# Mutating an antibody Fv against a DUF4242 domain-containing protein

The target, from an Actinomycetes bacterium: MFVPRYLVQRNFGRVDDEHMKIRSTRSTELIDNQFTDIFWEHSHVVTTPDGDVKTFCIYRSPNEALVHEHAEALGGHTIEAIFEIGGDVEPADFRKH

The starting Fv: VH: EVQLQQSGAELVKAGASVKLSCPASGLTLAKQFLHWVKQRPEQGLEWIGRISGYSGETKFDPKFQGKATITADTSSNTAYLQLSSLTSEDTAVYYCARSQDGAIDYWGQGTTLTVSS VL: DIQMTQSSSSFSVSLGDRVTITCKATEDVYLNVAWYQQKPGSAPRLLISGASLLHTGVPSRFSGSGSGKDYTLSITSLQTEDVATYYCQQSYGETLTFGGGTKLEIK

Folding the sequences together gives this model.
């Protein structure tokens, strides 16, 4: 049975690298100890022109509720969007061999 | 516009139970974390507990376990706080409030509960 | 449970002052601190989340800082509308707890 995948867009505001390190460490602690049914695949971190730090995180989770409850426990950001991922495409899928 | 329009003042006898309501508009309770906070006259804030609109799961401060019950009715978009075995210590203002990211960012106006002997 | 202590229950202040309110947790809370303002007869209002993130619509004269167990709320150039009671709150533990509050009074 496949576990759903979610793309989670978060806004942490104008924070520095040390703050983000603390948040990232907290996220792994939560997943390892409390949200053990969530698997964190990876995240993309960006800084917007306005100086906000945003992340685009990919999680496997049995349901969206756990993603929101993990975010509540993580703190220090807002969720701007959550999407269930329907699939991936890569250039190799469309290239000749 | 988001609103948490709490029910009006309640006067209740000691030993009874009460159920306070928190109808919401401008937000869907099924997609919120909703908290109840107690404030006795001229006292500080006490967190009672919260319900996850996503899963229905509740968390409580140990002081309120067995005393408080938190529910939400998604069809009426209303959260409830039930308090049992009322004493004078339960006389307080009770706030319902919404959180994101662990901070409570939207508060109802509060319901005053008075417990008479 | 994690307890939050605000060591001063009140401050006498003057308009235009810089005011610093402190809050100490019984254990590290890793930036999971919020600050609230409450005026008599009103519900609390969120000022700061995540130790340092200014909530939308809150004047920039408010700021938050801290780490570990020790957190502060600062108000620069105090205004008349800032006379209120201020609460810290931690969300790191299994339960949320508030500090006892600090009331600002005009001299």
């Amino acid at each position: 049975m496949f576990v759903p995948r979610y793309l989670v867009q978060r806004n942490f505001g104008r924070v520095d690298d040390e703050h983000m390190k603390i948040r990232s460490t907290r996220s792994t602690e939560l997943i390892d100890n409390q949200f053990t049914d969530i698997f964190w695949e990876h995240s993309h971190v960006v800084t917007t022109p306005d100086g906000d730090v945003k992340t685009f995180c990919i999680y496997r989770s049995p349901n969206e509720a756990l993603v929101h409850e993990h975010a509540e426990a993580l703190g220090g950001h807002t969720i701007e969007a959550i999407f269930e991922i329907g699939g991936d495409v890569e250039p190799a899928d469309f290239r000749k061999h | 516009e988001v609103q948490l329009q709490q029910s009006g003042a309640e006067l209740v006898k000691a030993g009874a139970s009460v159920k306070l309501s928190c109808p919401a508009s401008g937000l869907t309770l099924a997609k919120q974390f909703l908290h109840w906070v107690k404030q006795r006259p001229e006292q500080g804030l006490e967190w009672i507990g919260r319900i996850s609109g996503y899963s229905g799961e509740t968390k409580f401060d140990p002081k309120f376990q067995g005393k408080a019950t938190i529910t939400a009715d998604t069809s009426s978009n209303t959260a409830y706080l039930q308090l049992s075995s009322l004493t004078s210590e339960d006389t307080a203002v009770y706030y319902c409030a919404r959180s994101q990211d662990g901070a409570i960012d939207y508060w109802g106006q509060g319901t005053t509960l008075t417990v008479s002997s | 449970d994690i307890q939050m202590t605000q060591s001063s229950s009140s401050f006498s202040v003057s308009l235009g002052d810089r005011v610093t309110i402190t809050c100490k947790a019984t254990e590290d809370v890793y930036l999971n601190v919020a600050w609230y303002q409450q005026k008599p007869g009103s519900a609390p209002r969120l000022l700061i989340s995540g130790a340092s993130l200014l909530h939308t619509g809150v004047p920039s004269r408010f700021s938050g800082s801290g780490s570990g167990k020790d957190y502060t709320l600062s108000i620069t150039s105090l205004q008349t509308e800032d006379v209120a009671t201020y609460y810290c709150q931690q969300s790191y533990g299994e339960t949320l707890t508030f500090g006892g509050g600090t009331k600002l009074e005009i001299k």

The site is largely helical. The target's His19, Ile22, Arg23 and Arg26 face the light chain, while Ala65, His68, Glu69, Glu72 and the nearby Gly75–His77 loop face the heavy chain. Numbering runs sequentially along each chain, without an antibody numbering scheme. Every structure and binding effect described here is computed, and none is measured.

## Heavy-chain Tyr54→Ile/Ser55→Ala, light-chain Tyr30→Val

Heavy-chain Tyr54 lies against the target's Ala65 and His68 and hydrogen-bonds to the latter, while Ser55 bonds to Glu69. Light-chain Tyr30 grazes the target's Ile22 and Arg23. The candidate scores far below the starting design and has no reliable pose. Losing the heavy-chain hydroxyls may matter, but the mutations cannot be separated.

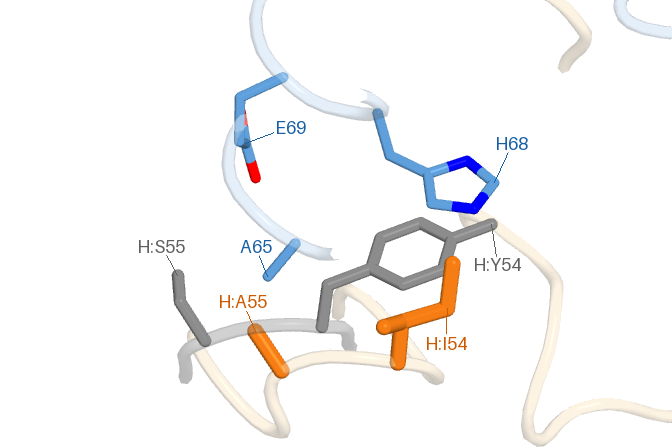
Heavy-chain Tyr54→Ile/Ser55→Ala beside the target's Ala65, His68 and Glu69, with old side chains gray, new ones orange and target residues blue. Only one of the repeated predictions is pictured each time, with dashes for its possible hydrogen bonds; the text goes by what most predictions agree on, which may be fewer bonds.

## Heavy-chain Ser52→His

Ser52, in CDR-H2, hydrogen-bonds to the target's Glu69. With histidine, the design scores far below the running best, still the starting Fv. No dependable complex emerges, perhaps because a ring cannot fit where the short hydroxyl meets the carboxylate.

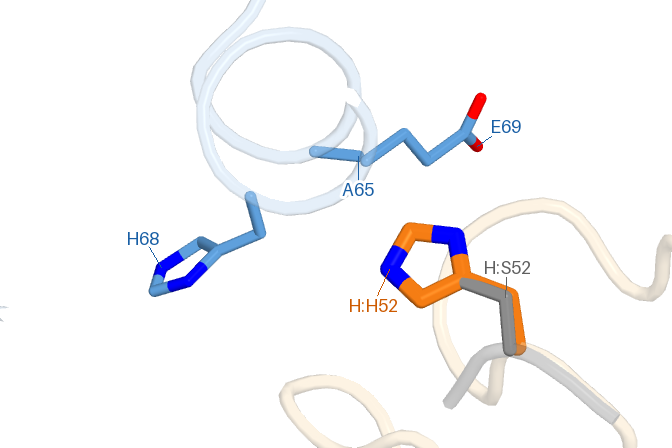
Heavy-chain Ser52→His near the target's Ala65, His68 and Glu69.

## Heavy-chain Ser99→Lys

Ser99, in CDR-H3, only brushes the target's Glu72. This candidate scores far below the running best, and its placement is uncertain. Lysine complements glutamate in charge, but is probably too long for the space.

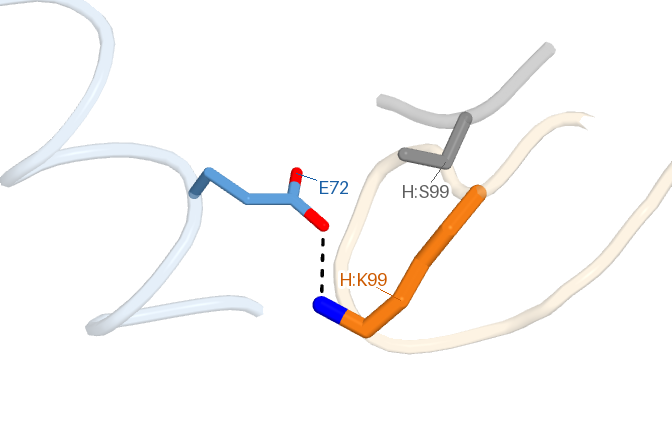
Heavy-chain Ser99→Lys near the target's Glu72.

## Heavy-chain Phe33→Asn/Tyr54→Trp/Gly102→Glu

Phe33 rests on the target's His68, Glu69 and Glu72, Tyr54 meets Ala65 and His68, and Gly102 skims Glu72. The combination scores far below the running best, with no settled pose. Lost aromatic packing, a bulkier ring and an acid beside an acid are all possible causes.

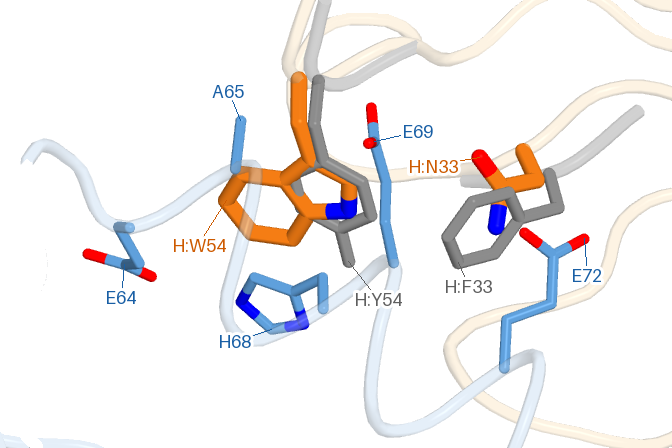
Heavy-chain Phe33→Asn/Tyr54→Trp near the target's Ala65, His68, Glu69 and Glu72.

## Heavy-chain Tyr54→Leu

Only Tyr54 changes, the residue that packs against the target's Ala65 and His68 and bonds to His68. Leucine scores far below the running best and cannot be docked with confidence. Hydrophobicity alone seems insufficient, and the isoleucine and tryptophan candidates also fit a need for tyrosine's particular shape and hydroxyl.

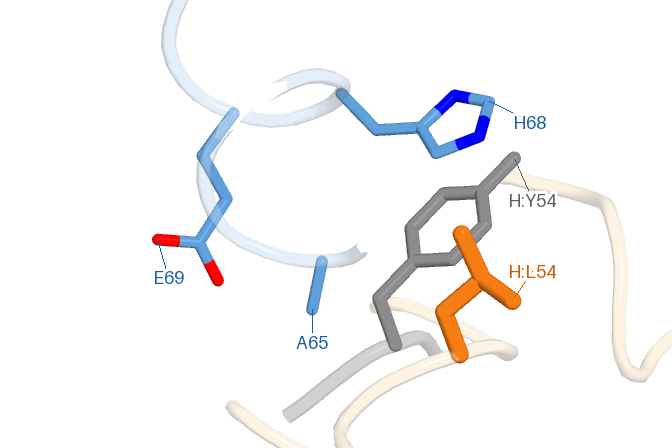
Heavy-chain Tyr54→Leu near the target's Ala65, His68 and Glu69.

## Light-chain Tyr30→His/Gly50→Asp/Tyr92→Trp

Tyr30 grazes the target's Ile22 and Arg23, and Gly50 lies lightly against His19, Arg23 and Gly76. Tyr92 packs against Arg26 and bonds to it through the backbone. Together the mutations score far below the running best. Crowding is conceivable, but without a trustworthy pose the cause stays open.

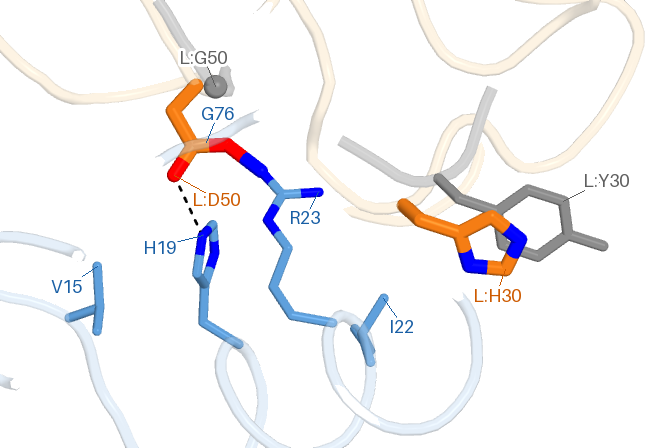
Light-chain Tyr30→His/Gly50→Asp near the target's His19, Ile22, Arg23 and Gly76.

## Heavy-chain Arg50→Ala/Ser52→Gln, light-chain Tyr30→Phe

Heavy-chain Arg50 forms a salt bridge with the target's Glu72, and Ser52 bonds to Glu69. Light-chain Tyr30 sits at the edge of the target's Ile22 and Arg23. The result scores far below the running best and leaves the binding mode unresolved. Enlarging Ser52 could be enough to explain this, though the other mutations may contribute.

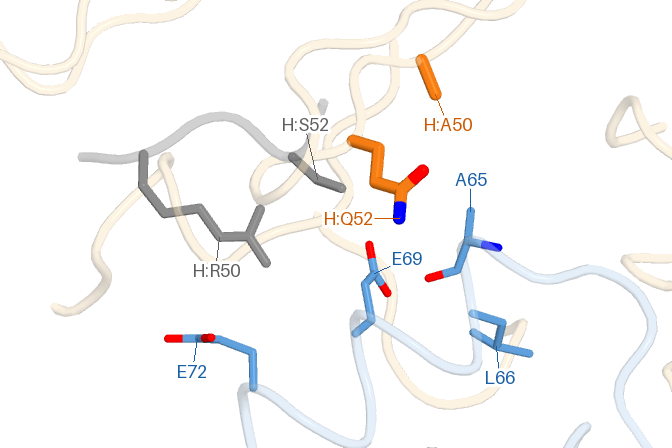
Heavy-chain Arg50→Ala/Ser52→Gln near the target's Glu69 and Glu72.

## Heavy-chain Ser55→Phe/Gly102→Glu, light-chain Tyr92→Asn

Heavy-chain Ser55 bonds to the target's Glu69 and Gly102 skims Glu72, while light-chain Tyr92 engages Arg26. The candidate scores below the running best.

It also docks differently. Heavy-chain Phe55 meets the target's Glu18, and Glu102 touches His19 and pairs with Arg23. Light-chain Asn92 bonds to the backbone of the target's Arg14. These contacts apparently fail to replace the original arrangement.

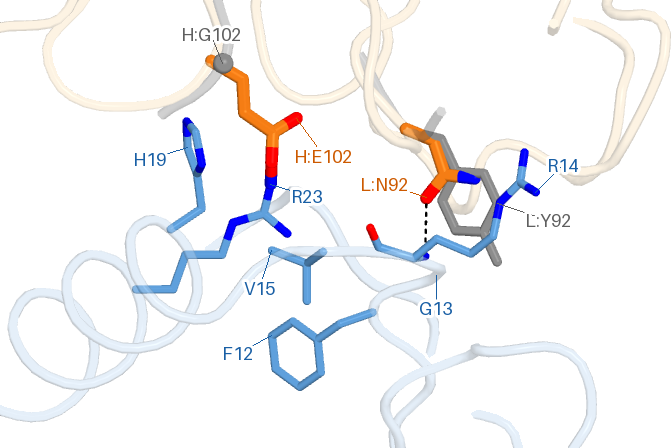
Light-chain Tyr92→Asn and heavy-chain Gly102→Glu, with the two binders superimposed, near the target's Arg14, His19 and Arg23.

## Heavy-chain Arg50→Lys, light-chain Tyr30→Arg/Ser52→Asp

Heavy-chain Arg50 pairs with the target's Glu72. Light-chain Tyr30 grazes the target's Ile22 and Arg23, and light-chain Ser52 grazes His19. This set scores about level with the running best and is not carried forward.

Heavy-chain Lys50 has no lasting contact, but Ser99 and the backbones of Asp101 and Gly102 now bond to the target's Glu72. Light-chain Arg30 packs against the target's Ile22 and pairs with Glu29, while Asp52 bonds to His19. Gains and losses may cancel.

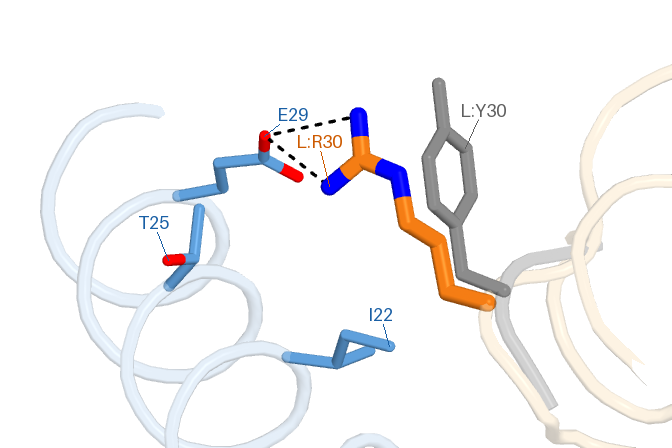
Light-chain Tyr30→Arg near the target's Ile22, Thr25 and Glu29.

## Heavy-chain Ser52→Tyr

Tyrosine replaces the serine that bonds to the target's Glu69. It scores far below the running best, with no credible pose. A hydroxyl is evidently not enough: as with histidine and glutamine, size is the likely obstacle.

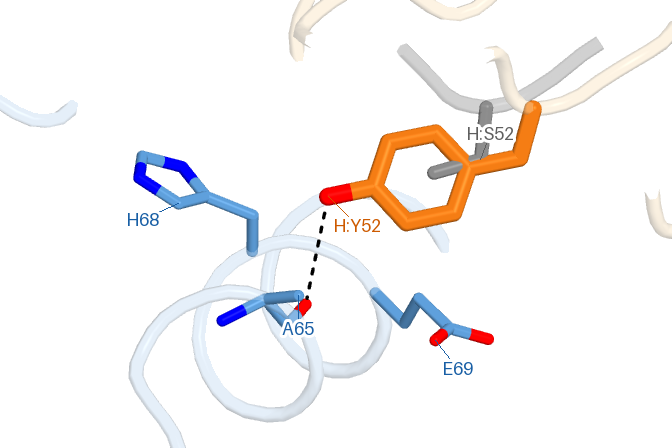
Heavy-chain Ser52→Tyr near the target's Ala65, His68 and Glu69.

## Heavy-chain Asp101→Ser

Asp101, in CDR-H3, rests against the target's His77. Serine scores above the running best and is carried forward.

Ser101 packs against the target's Gly75, bonds to the His77 backbone and uses its own backbone to bond to Glu72. Heavy-chain Ser99 and the Gly102 backbone also bond to that glutamate, while Arg50 loses its salt bridge. A small, neutral residue probably lets the loop settle around the target's carboxylate without bringing a competing negative charge.

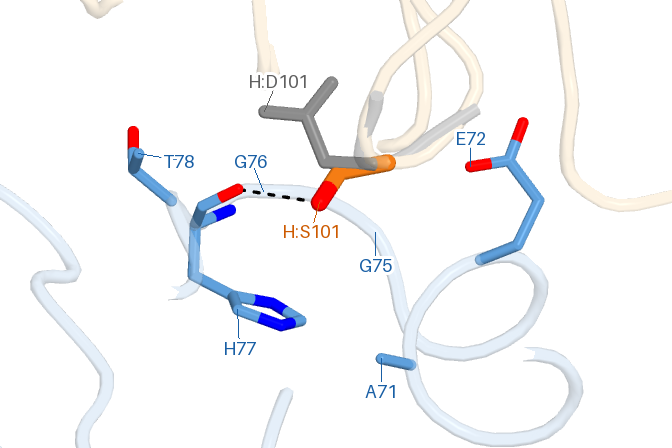
Heavy-chain Asp101→Ser near the target's Glu72, Gly75, Gly76 and His77.

## Heavy-chain Ser99→Thr, light-chain Gly50→Ser/Tyr92→Leu

Heavy-chain Ser99 now bonds to the target's Glu72. Light-chain Gly50 lightly touches the target's His19, Arg23 and Gly76, and Tyr92 engages Arg26. The candidate scores about the same as the running best, which stays in place.

Heavy-chain Thr99 keeps the hydrogen bond, and Gln100 reaches the target's Thr78. Light-chain Ser50 remains peripheral, Leu92 keeps the packing but loses the backbone bond, and Glu94 reaches the target's Gln34 and Ala73. These substitutions seem tolerated, at least together.

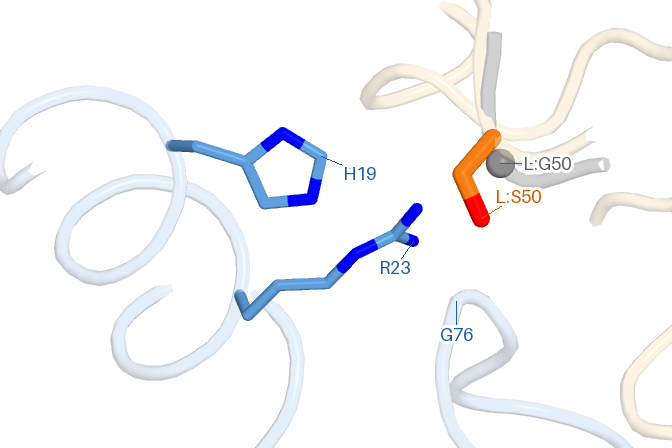
Light-chain Gly50→Ser near the target's His19, Arg23 and Gly76.

## Heavy-chain Phe33→Ala/Ser101→Lys, light-chain Tyr30→Leu

Heavy-chain Phe33 covers the target's His68, Glu69 and Glu72, and Ser101 engages Glu72, Gly75 and His77. Light-chain Tyr30 now packs against the target's Ile22. Scoring far below the running best, the candidate yields no reliable complex. Removing the ring or crowding CDR-H3 could each be responsible.

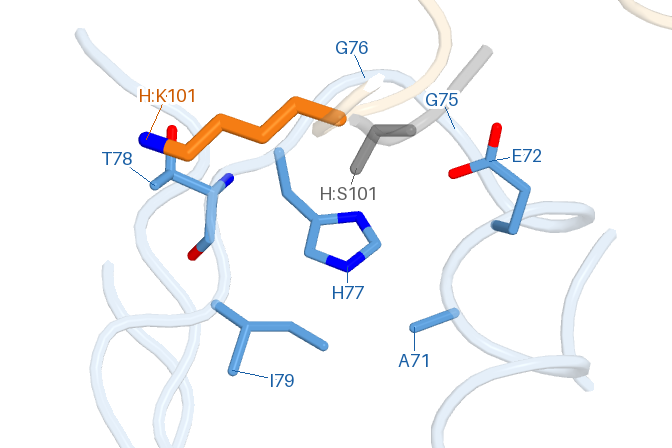
Heavy-chain Ser101→Lys, superimposed on the earlier design, near the target's Glu72, Gly75 and His77.

## Heavy-chain Ser101→Thr/Gly102→Val, light-chain Ser52→Gly

Heavy-chain Ser101 and Gly102 both bond to the target's Glu72 through their backbones, and Ser101 also meets Gly75 and His77. Light-chain Ser52 grazes the target's His19. These mutations score below the running best.

Heavy-chain Thr101 keeps the bond to the target's His77 and packs against Ala71 and Ile79. Val102 merely rests on the target's Glu72, which loses its CDR-H3 hydrogen bonds and pairs with heavy-chain Arg50 again. Light-chain Gly52 makes no lasting contact, and Leu31 leaves the target's Ile22. The branched side chains may distort CDR-H3.

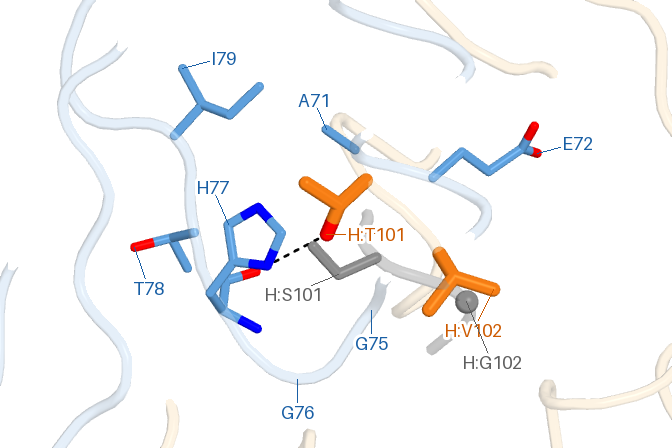
Heavy-chain Ser101→Thr/Gly102→Val near the target's Ala71, Glu72, His77 and Ile79.

## Light-chain Asn32→Phe

Asn32, in CDR-L1, hydrogen-bonds to the target's Arg23. Phenylalanine scores below the running best. The ring packs against the target's Arg26, Leu74 and Gly75, but that seems a poor exchange for an amide that can accept a hydrogen bond from arginine.

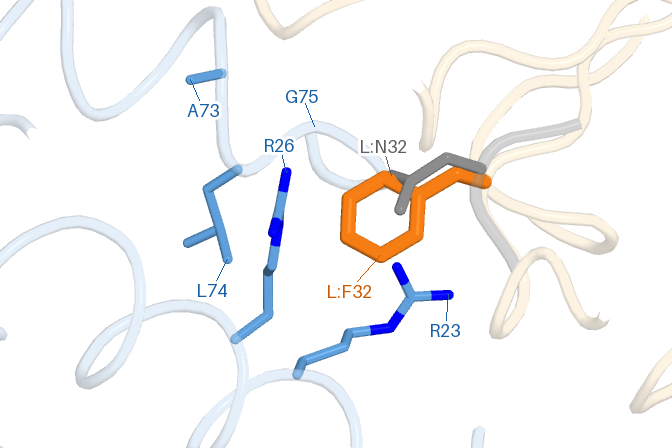
Light-chain Asn32→Phe near the target's Arg23, Arg26, Leu74 and Gly75.

## Heavy-chain Gly56→Asp, light-chain Tyr30→Leu/Leu96→Trp

Light-chain Tyr30 packs against the target's Ile22, while heavy-chain Gly56 and light-chain Leu96 have no persistent contact. The candidate scores above the running best, and all three mutations are kept.

Light-chain Leu30 spans the target's Ile22 and Arg26, and Trp96 reaches Glu72. Heavy-chain Asp56 still makes no lasting contact. Elsewhere, heavy-chain Ser101 gains a backbone bond to the target's Gly76, the light-chain Gly50 backbone bonds to Arg23, and light-chain Tyr92 packs against Glu29. Fuller packing is a plausible reason, though no mutation is isolated. Leu30 also appeared in a far lower-scoring candidate, which points to the heavy-chain mutations as the trouble there.

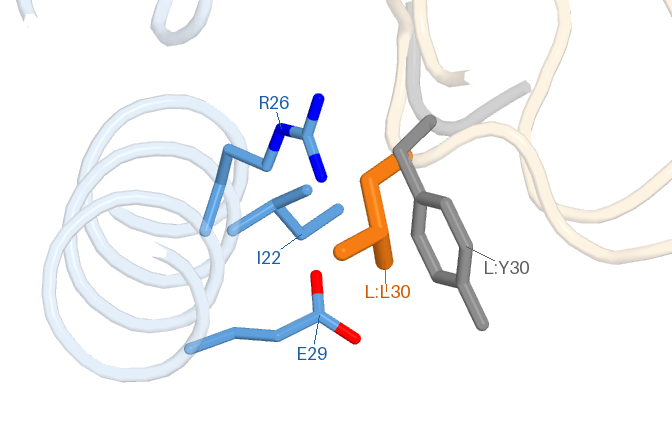
Light-chain Tyr30→Leu near the target's Ile22, Arg26 and Glu29.

## Heavy-chain Ser55→Arg/Gln100→Lys/Ser101→Asp

Ser55 bonds to the target's Glu69, Gln100 brushes Glu72, and Ser101 engages Glu72 and the Gly75–His77 loop. This combination scores below the running best.

Arg55 packs against the target's Leu66 and Glu69 without a salt bridge, and Lys100 stays marginal. Asp101 keeps its backbone bonds to the target's Glu72 and Gly76, but rests on His77 and bonds to the Ile79 backbone instead. Light-chain Asn32 loses its bond to the target's Arg23. The lost hydrogen bonds and restored negative charge may all contribute.

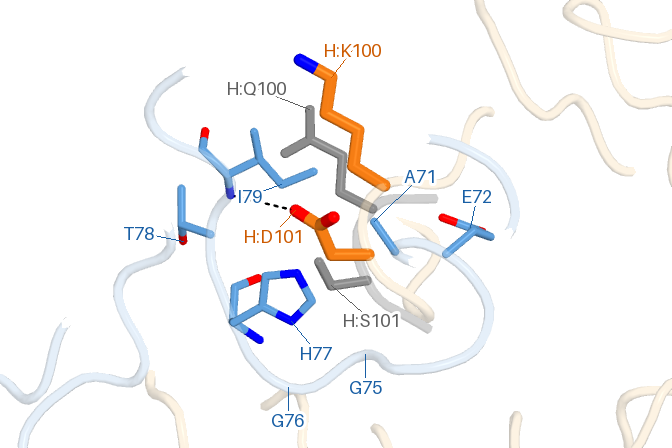
Heavy-chain Gln100→Lys/Ser101→Asp near the target's Glu72, Gly76, His77 and Ile79.

## The final design and what the target favors

The best design overall: VH: EVQLQQSGAELVKAGASVKLSCPASGLTLAKQFLHWVKQRPEQGLEWIGRISGYSDETKFDPKFQGKATITADTSSNTAYLQLSSLTSEDTAVYYCARSQSGAIDYWGQGTTLTVSS VL: DIQMTQSSSSFSVSLGDRVTITCKATEDVLLNVAWYQQKPGSAPRLLISGASLLHTGVPSRFSGSGSGKDYTLSITSLQTEDVATYYCQQSYGETWTFGGGTKLEIK

It carries heavy-chain Gly56→Asp/Asp101→Ser and light-chain Tyr30→Leu/Leu96→Trp. It scores far above the start, with moderate confidence in the predicted interface.

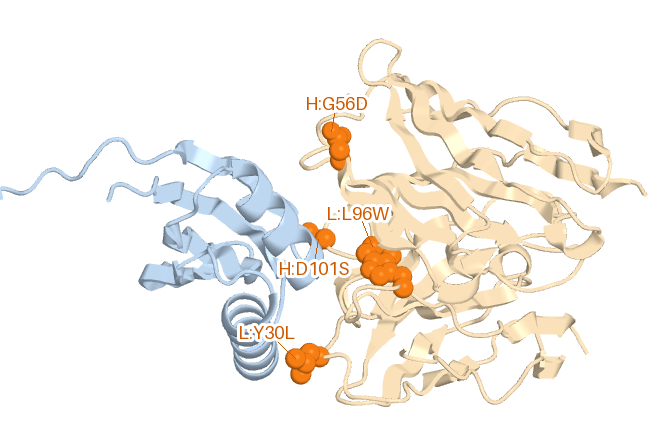
The final complex, with the target pale blue, the Fv pale orange and the mutated side chains as orange spheres.

Around the target's Glu69 and Glu72, the predictions favor small residues that offer hydroxyl or backbone hydrogen bonds: heavy-chain Ser52, Ser55, Ser99, Ser101 and Gly102. Threonine appears tolerable at 99. Aromatic heavy-chain Phe33 and Tyr54 cover the target's helix around His68. Heavy-chain Arg50 ends up paired with the target's Glu69, although its original salt bridge appears dispensable.

On the light chain, the predictions favor a hydrogen-bonding Asn32 at the target's Arg23, with Leu30, Leu31 and Tyr92 packing along the helix from His19 to Glu29. Light-chain Trp96 adds packing at the target's Glu72, though its benefit is seen only in combination.

The predictions argue against bulk at heavy-chain 52, an aliphatic residue at 54, lysine at 99 and aspartate at 101, and against phenylalanine at light-chain 32. Near this target's glutamates, a close fit appears to count for more than added positive charge.